A nanobody against a MarR family regulator

The target is a MarR family transcriptional regulator from Thermoprotei, or possibly one domain of it.

Target sequence: MLDEEFEVLYEVLLYPSINVNKLYQSLSGKISKVKLISLIKRLSDLGLIRTVRDPRHKQRIMLFLREDIQALAQRFLIEPINDKGRDVVKEAERLIRSYMEVASSVRDPVAKEFLKKLVTVEVDRLLSLVM

Starting nanobody, 122 residues: QVQLQESGGGLVQAGGSLRLSCAASGNILSIRASGWYRQAPGKEREFVAGISWLGSTNYADSVKGRFTISRDNAKNTVYLQMNSLKPEDTAVYYCAVNKGAYVGPDGDPDYWGQGTQVTVSS

Computed backbone of the complex, before any changes:
Amino acid sequence: MLDEEFEVLYEVLLYPSINVNKLYQSLSGKISKVKLISLIKRLSDLGLIRTVRDPRHKQRIMLFLREDIQALAQRFLIEPINDKGRDVVKEAERLIRSYMEVASSVRDPVAKEFLKKLVTVEVDRLLSLVM
Amino acid sequence: QVQLQESGGGLVQAGGSLRLSCAASGNILSIRASGWYRQAPGKEREFVAGISWLGSTNYADSVKGRFTISRDNAKNTVYLQMNSLKPEDTAVYYCAVNKGAYVGPDGDPDYWGQGTQVTVSS
């Protein structure tokens, strides 16, 4: 999975229904608009995202992750921590258990690659609190 | 609920340097991207620099090559190193953070600092 593909999927995960113009504004310092449109088409052709025309603004296209991917990925997003040391260990354990469930249930290799990279990013964020 | 505390602003002569700091506290794990914006008198707030969680940086064209954004995750602090300052850089500089992966020119971060004044004299 290309880093740019992951970054698009990560932003769509965090902001379901994000429109293409808003996504470009979020990524414009890193990805050109032409390249972003190409990545969206590729990710849609792979079945990882869906594009839906905004019923209120017919020129706007909204983006969603595939529903099963969204549901699994949502489990990897770090939750608020109340007790730094013990809560960090518990949250790390929760993330690892969620990854093991994904490894047993997801058959699509591209979807699995996205979810593996996501858990790695979130574990790294968690560990930076204690390093 | 995230609190942002900016520091490092002040008066400097053209050609000089300043380093701005932004310390984050509160629910800092909700923060994925950080950035700097500025607002000059009589102008709209504009994007200056951003840093993603993945470490990628982006800059407004007017500051490329002169300003550098960086992050110290252990201190939960984002920095803006401003070199080769010009009178046109005079503004209130705002730290901003986002739950999303990036900050950019659209200027819609989730949390904002109070701002720090930077004044560049000729």
């Amino acid at each position: 999975m290309l880093d740019e593909e992951f970054e698009v999927l990560y932003e769509v995960l965090l902001y379901p229904s994000i429109n293409v113009n808003k996504l470009y504004q979020s990524l414009s310092g890193k990805i050109s608009k032409v390249k972003l449109i190409s990545l969206i088409k590729r990710l849609s052709d792979l079945g990882l995202i869906r594009t839906v025309r905004d019923p209120r603004h017919k020129q706007r296209i909204m983006l969603f992750l595939r529903e099963d991917i969204q549901a699994l990925a949502q489990r990897f997003l770090i939750e608020p921590i109340n007790d730094k040391g013990r809560d960090v260990v518990k949250e790390a354990e929760r993330l690892i258990r969620s990854y093991m469930e994904v490894a047993s249930s997801v058959r699509d290799p591209v979807a699995k690659e996205f979810l593996k990279k996501l858990v790695t990013v979130e574990v790294d964020r968690l560990l930076s609190l204690v390093m | 609920q995230v609190q942002l505390q900016e520091s490092g602003g002040g008066l400097v002569q053209a050609g000089g340097s300043l380093r701005l700091s932004c310390a984050a506290s509160g629910n800092i794990l909700s923060i994925r991207a950080s950035g700097w914006y500025r607002q000059a008198p009589g102008k709209e707030r504009e994007f200056v620099a951003g840093i993603s969680w993945l470490g990628s940086t982006n800059y407004a064209d007017s500051v490329k090559g002169r300003f550098t954004i960086s992050r110290d995750n252990a201190k939960n602090t984002v920095y803006l190193q401003m070199n080769s300052l010009k009178p046109e850089d005079t503004a209130v500089y705002y730290c901003a953070v986002n739950k999303g992966a990036y900050v950019g020119p659209d200027g819609d971060p989730d949390y904002w600092g109070q701002g720090t004044q930077v004044t560049v004299s000729s």

The site is largely helical, drawing on the target's stretches from F6 to K30 and from K117 to M131, along with loop residues between L77 and D83. Both chains are numbered sequentially, so nanobody positions follow no antibody numbering scheme. Every swap is in the nanobody. All structures here are computed, and every verdict on binding is a prediction from a modeled interface, never a measurement.

What happens if I31S puts a small polar residue in place of a hydrophobic one in CDR1? The mutant underperforms the starting design in silico. Neither has a reliable placement on the target, so no contact can explain the difference.

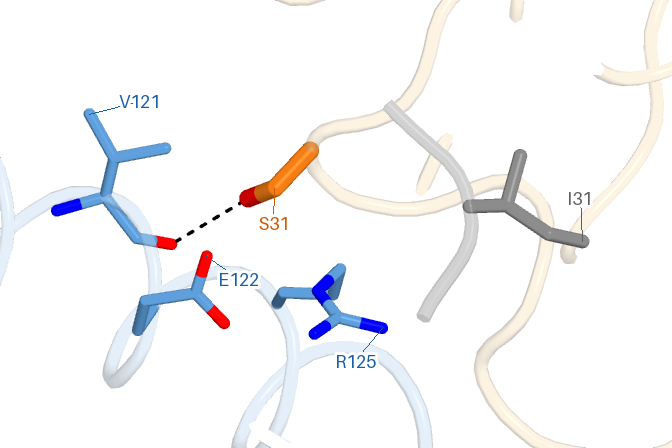
I31S near target V121, E122 and R125, with the old binder laid onto the new pose, the old side chain gray, the new one orange and target residues blue. The close-ups each come from a single predicted structure, whose polar contacts are dashed; the description keeps to bonds found in a majority of the models.

What about L29F, also in CDR1? The predicted affinity is about the same. Phenylalanine keeps the position hydrophobic while adding a ring, but the binding pose remains uncertain, and we keep the starting design.

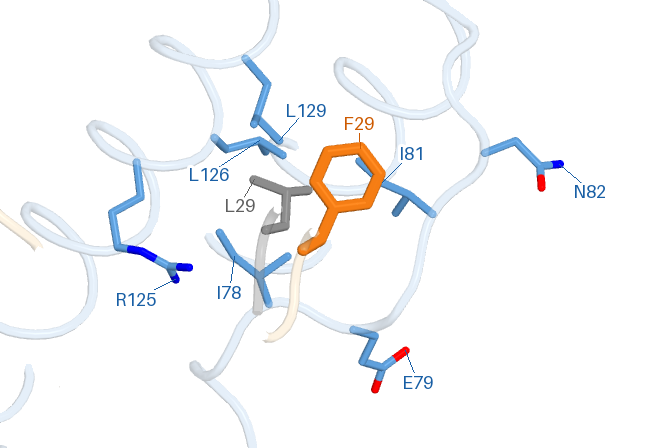
L29F with target I78, I81, R125, L126 and L129.

How does CDR3 respond to G100A and Y102R together? The mutant ranks level with the start. The swaps add a methyl group and trade an aromatic ring for a positive charge, yet the nanobody still finds no clear position. Neither is kept.

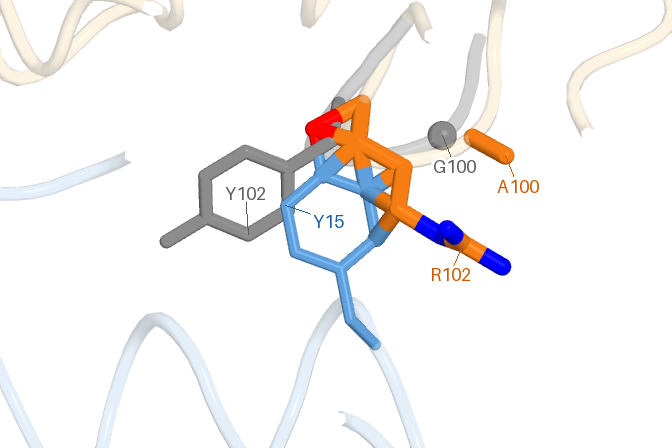
Y102R and G100A with target Y15, the old binder laid onto the new pose.

Suppose we combine I31R in CDR1 with D106N in CDR3, making the nanobody more positive? The result is a predicted loss. Both mutants that replace I31 have now fared worse, but with paired swaps and no trustworthy pose, we cannot pin this one on the isoleucine.

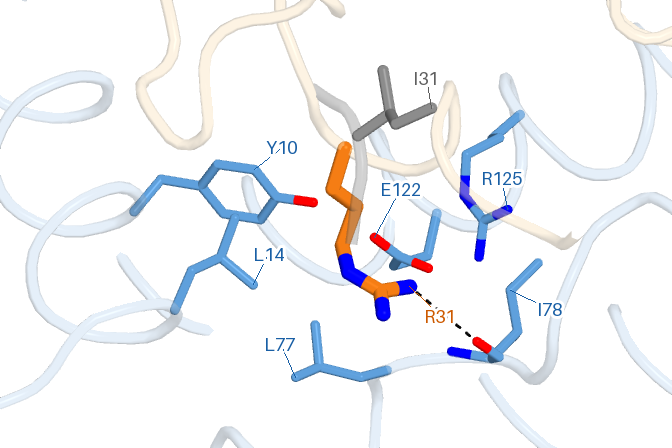
I31R near target Y10, L14, E122 and R125, the old binder laid onto the new pose.

What comes of L54R in CDR2 with G100D in CDR3? Predicted affinity falls. Each swap brings a charge to an uncharged position, and either could be responsible. The placement is still too uncertain to tell.

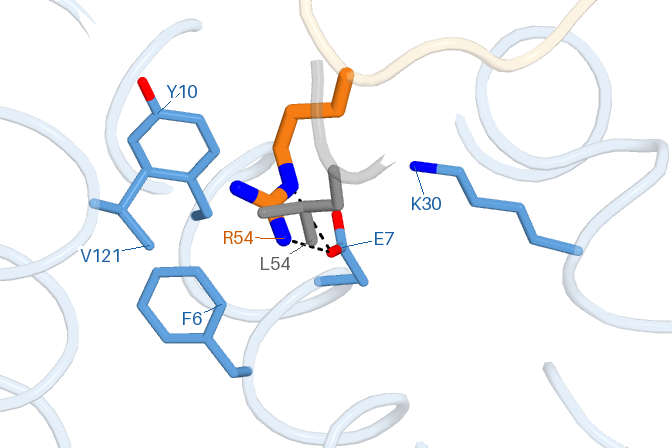
L54R with target F6, E7, Y10, K30 and V121.

What does A101P do in CDR3? It ranks lower than the start. Proline restricts the backbone and removes its hydrogen-bond donor, which this loop may tolerate poorly, though there are no dependable contacts to check that against.

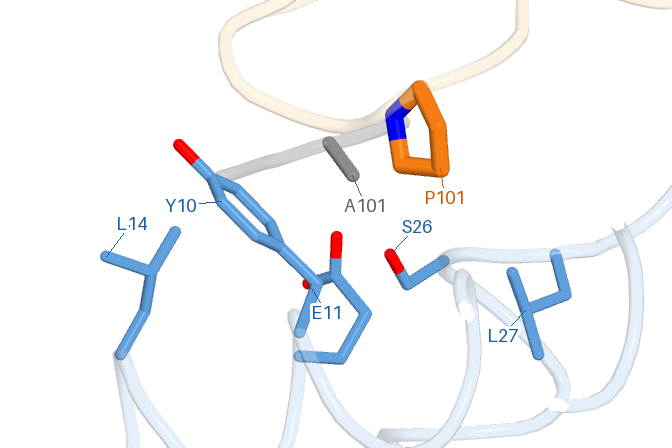
A101P with target Y10, E11, L14, S26 and L27.

And A101N, at the same position? This is a predicted gain, and the mutant becomes the best design so far. The nanobody now takes a definite pose, with N101 resting against the target's Y10. Asparagine offers more surface than alanine and keeps the backbone freedom that proline lacks, which may help the loop settle beside the ring.

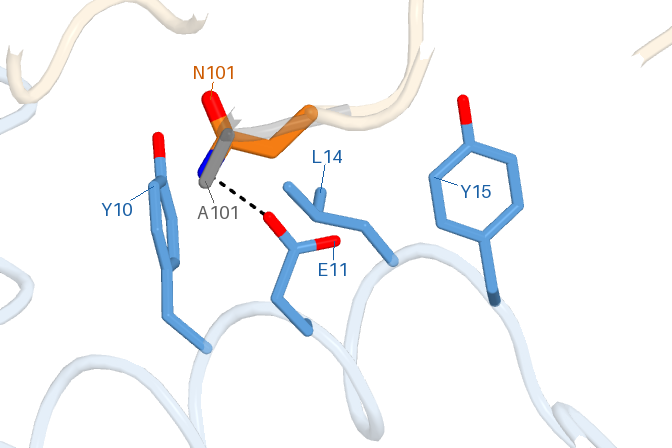
A101N with target Y10, E11, L14 and Y15.

With N101 in place, what is the effect of R32I in CDR1? Predicted affinity falls sharply. The nanobody's R32 hydrogen-bonds to the target's Y10, forms a salt bridge with E122, and lies against L14 and R125, despite sharing a positive charge with the latter. Isoleucine is shorter and can supply neither polar interaction, and the pose becomes uncertain again.

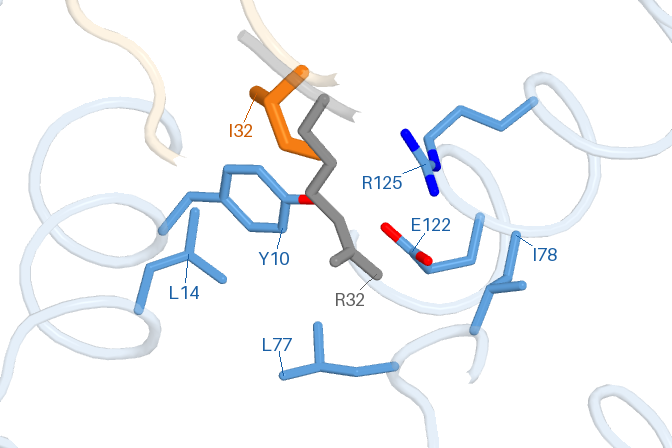
R32I with target Y10, L14, E122 and R125.

Does the polar alternative, R32N, behave differently? It too ranks far lower, and the defined pose disappears. Asparagine can form hydrogen bonds, but it is short and neutral. Together the two mutants suggest that this spot needs arginine's reach and charge to link the target's Y10 and E122. R32 stays.

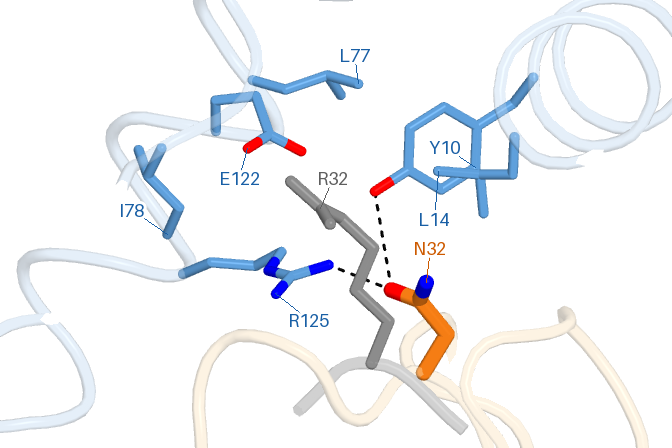
R32N with target Y10, L14, E122 and R125.

What if L54F in CDR2 is paired with G107S in CDR3? There is no appreciable change in silico. F54 covers the same target residues as leucine, F6, E7, Y10 and V121, while position 107 makes no lasting contact either way. This mostly hydrophobic patch seems to accept either side chain, and neither swap is carried forward.

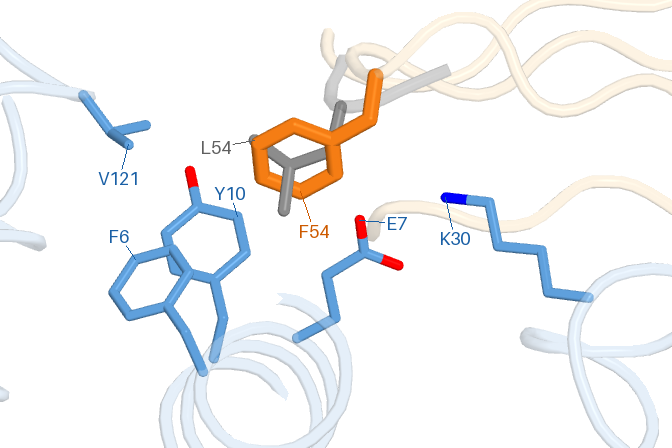
L54F with target F6, E7, Y10 and V121.

How does D106E, which lengthens an acidic side chain in CDR3, compare? It ties with the best design so far. Both aspartate and glutamate only graze the target's K22, so the extra reach yields no salt bridge. The nanobody's L29 picks up contact with target R125, without a net benefit, and D106 stays.

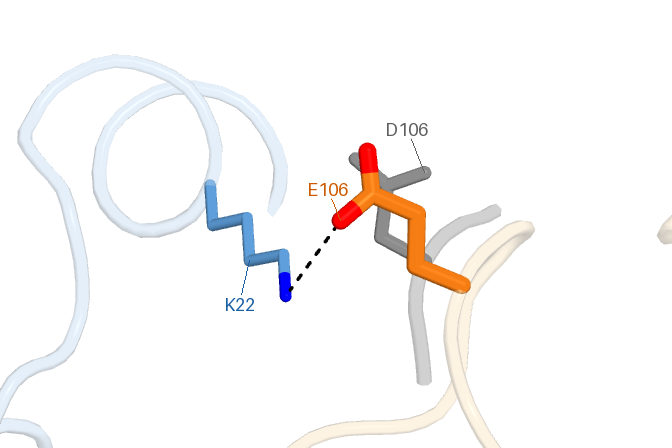
D106E with target K22.

What should we expect from N58Q in CDR2 with Y102M in CDR3? Predicted affinity holds steady. Position 58 shifts its hydrogen bond from the target's backbone at Q25 to that at S28. Y102 had hydrogen-bonded to Q25 and leaned on S26, whereas methionine gives up that bond and spreads across E7, E11, L23, S26 and L27. The wider contact may merely offset what is lost, and the pair is set aside.

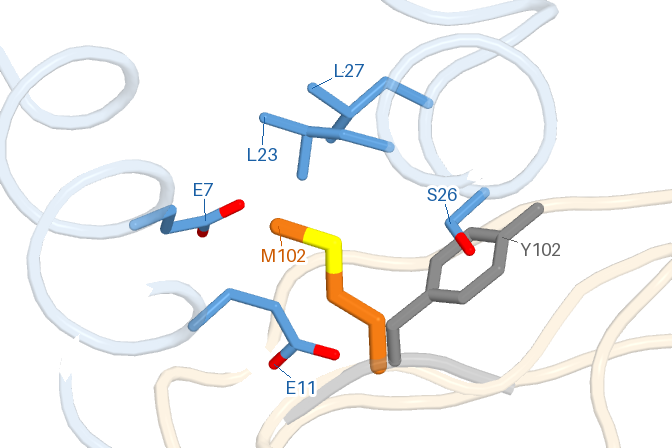
Y102M with target E7, E11, L23, S26 and L27, the old binder laid onto the new pose.

What about Y102L together with D108E, both in CDR3? This mutant outperforms the best design so far by a wide margin in silico, and both swaps are kept. Leucine also gives up tyrosine's bond to the target's Q25, but it nestles against E11, S26 and L27, and its backbone hydrogen-bonds to E11. Elsewhere, the nanobody's S52 gains a hydrogen bond to target E7, W53 meets D124 and L29 meets R125, while I31 loses its backbone bond to R125.

Since methionine brought no gain in its pairing, hydrophobicity alone seems insufficient. Leucine's compact, branched shape may seat the backbone better against E11. Position 108 has no persistent target contact before or after, but the swaps came together, so we cannot credit leucine alone.

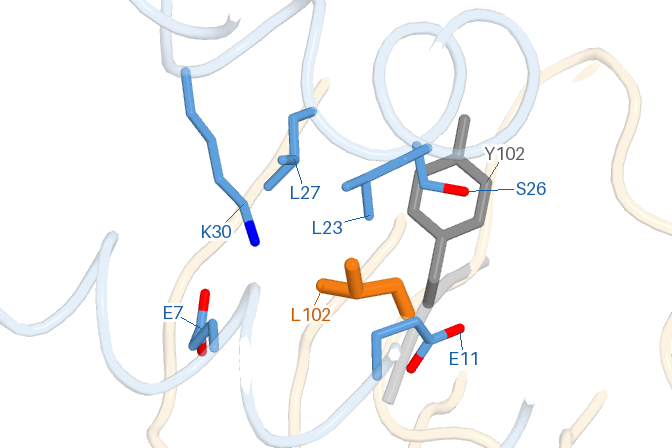
Y102L with target E7, E11, S26 and L27, the old binder laid onto the new pose.

What does one more methylene do in the neighboring CDR3 swap, V103I? Predicted affinity rises, giving a new best design so far. Isoleucine, like valine, only brushes the target's S26, so its own contacts do not explain the gain. However, the nanobody's L54 now lies against target Y10, and N101 hydrogen-bonds to E7. The effect may be indirect, through the way the loop sits.

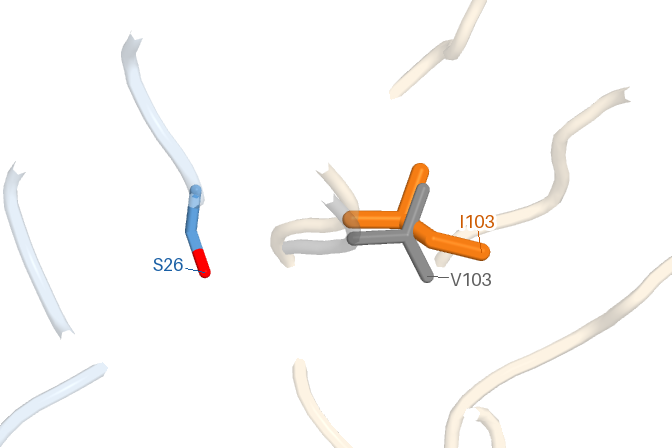
V103I with target S26.

What follows from K99N, near the base of CDR3? A large predicted loss. Lysine only skims the target's L14 and Y15, and asparagine skims L14 and R125, which explains little. Farther away, the nanobody's S52 loses its bond to target E7, W53 leaves S128 and N58 leaves K30. New hydrogen bonds from N58 to the Q25 backbone and from N101 to E11 do not compensate. K99 may help through its charge or by supporting the loop, and it stays.

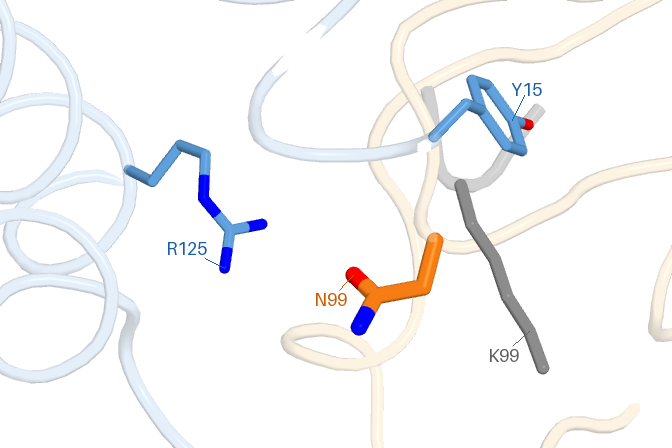
K99N with target Y15 and R125.

And if G100N adds a side chain next door? The mutant ranks far lower. Glycine's backbone hydrogen-bonds to the target's Y15, and asparagine loses that bond while pressing against L14 and Y15. The nanobody's R32 no longer lies against target Y10, and the bonds from S52 to E7 and W53 to D124 vanish. Contacts do appear, from N27 to target P80, I31 to R125 and N58 to Q25, suggesting a shifted fit.

Glycine probably lets the backbone approach Y15 closely. Earlier, alanine here was part of a neutral pair and aspartate part of a losing one, which is compatible with limited room, although neither had a clear pose.

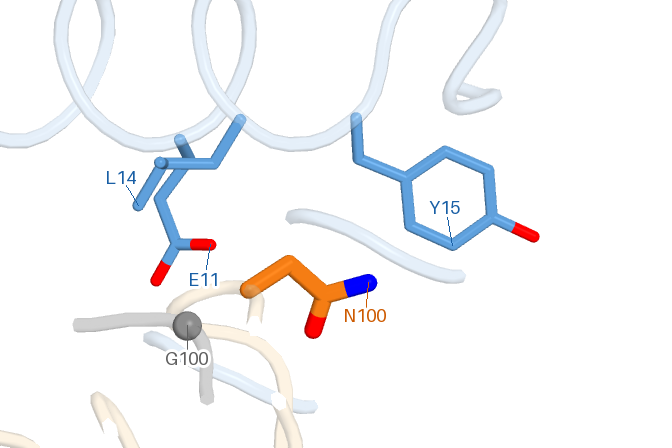
G100N with target E11, L14 and Y15.

How does a large aromatic residue fare in CDR3, with N101W? It underperforms in silico. Tryptophan keeps the backbone bond to the target's E11 and extends from Y10 across F6, E7 and V121, but loses asparagine's hydrogen bond to E7. The nanobody's R32 loses its salt bridge with target E122, L54 leaves Y10 and P105 leaves S28, although D106 gains a backbone bond with Q25. The ring seems to compete for the patch L54 already covers. Asparagine, preferred here over alanine and tryptophan, appears to offer a useful balance of size and polarity.

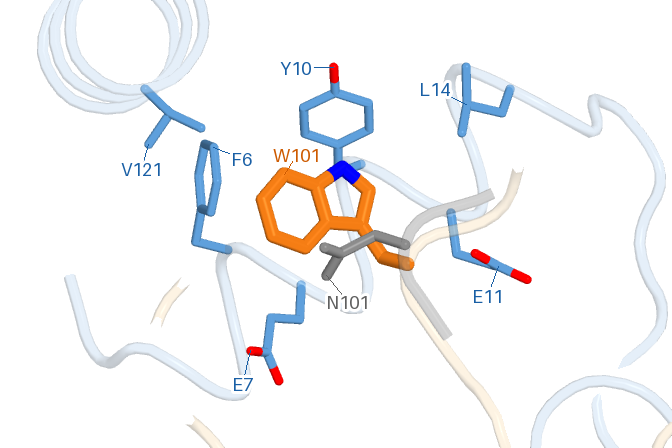
N101W with target F6, E7, Y10, E11 and V121.

The best design overall carries A101N, Y102L, V103I and D108E. It ranks far higher than the start, and its interface is predicted with confidence.

Final sequence: QVQLQESGGGLVQAGGSLRLSCAASGNILSIRASGWYRQAPGKEREFVAGISWLGSTNYADSVKGRFTISRDNAKNTVYLQMNSLKPEDTAVYYCAVNKGNLIGPDGEPDYWGQGTQVTVSS

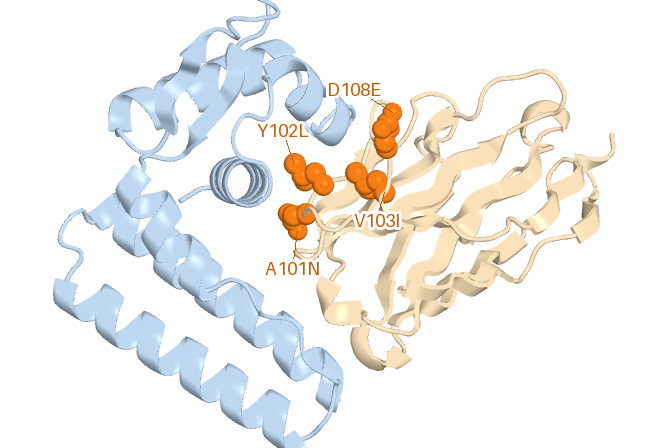
The final complex, with the target pale blue, the binder pale orange and side chains that differ from the start as orange spheres.

So what does this target want from a binder? In CDR1, the predictions favor the long, positive R32, joining the target's Y10 and E122. In CDR3 they favor glycine at 100, with its backbone bonded to target Y15, and a modest polar residue, N101, lying against Y10 and bonding to E7. Next comes the compact, hydrophobic L102 against target S26 and L27, which like N101 bonds to E11 through its backbone. They also favor K99 and I103 despite their faint contacts, while the role of E108 is unresolved.

Around that center, the model puts hydrophobic side chains on hydrophobic surfaces: binder L54 on target F6, Y10 and V121, where phenylalanine also seems acceptable, and binder I28 and L29 by target L129, with L29 reaching I78, I81 and L126. Binder W53 bonds to target D124, S52 and S56 to E7, and N58 to the backbone of S28, though none of these was swapped on its own.

The predictions argue against short, neutral replacements for R32, asparagine at 99 or 100, and proline or tryptophan at 101. Extra contact appears to be of little use when it displaces the hydrogen bonds and salt bridge that hold the modeled pose.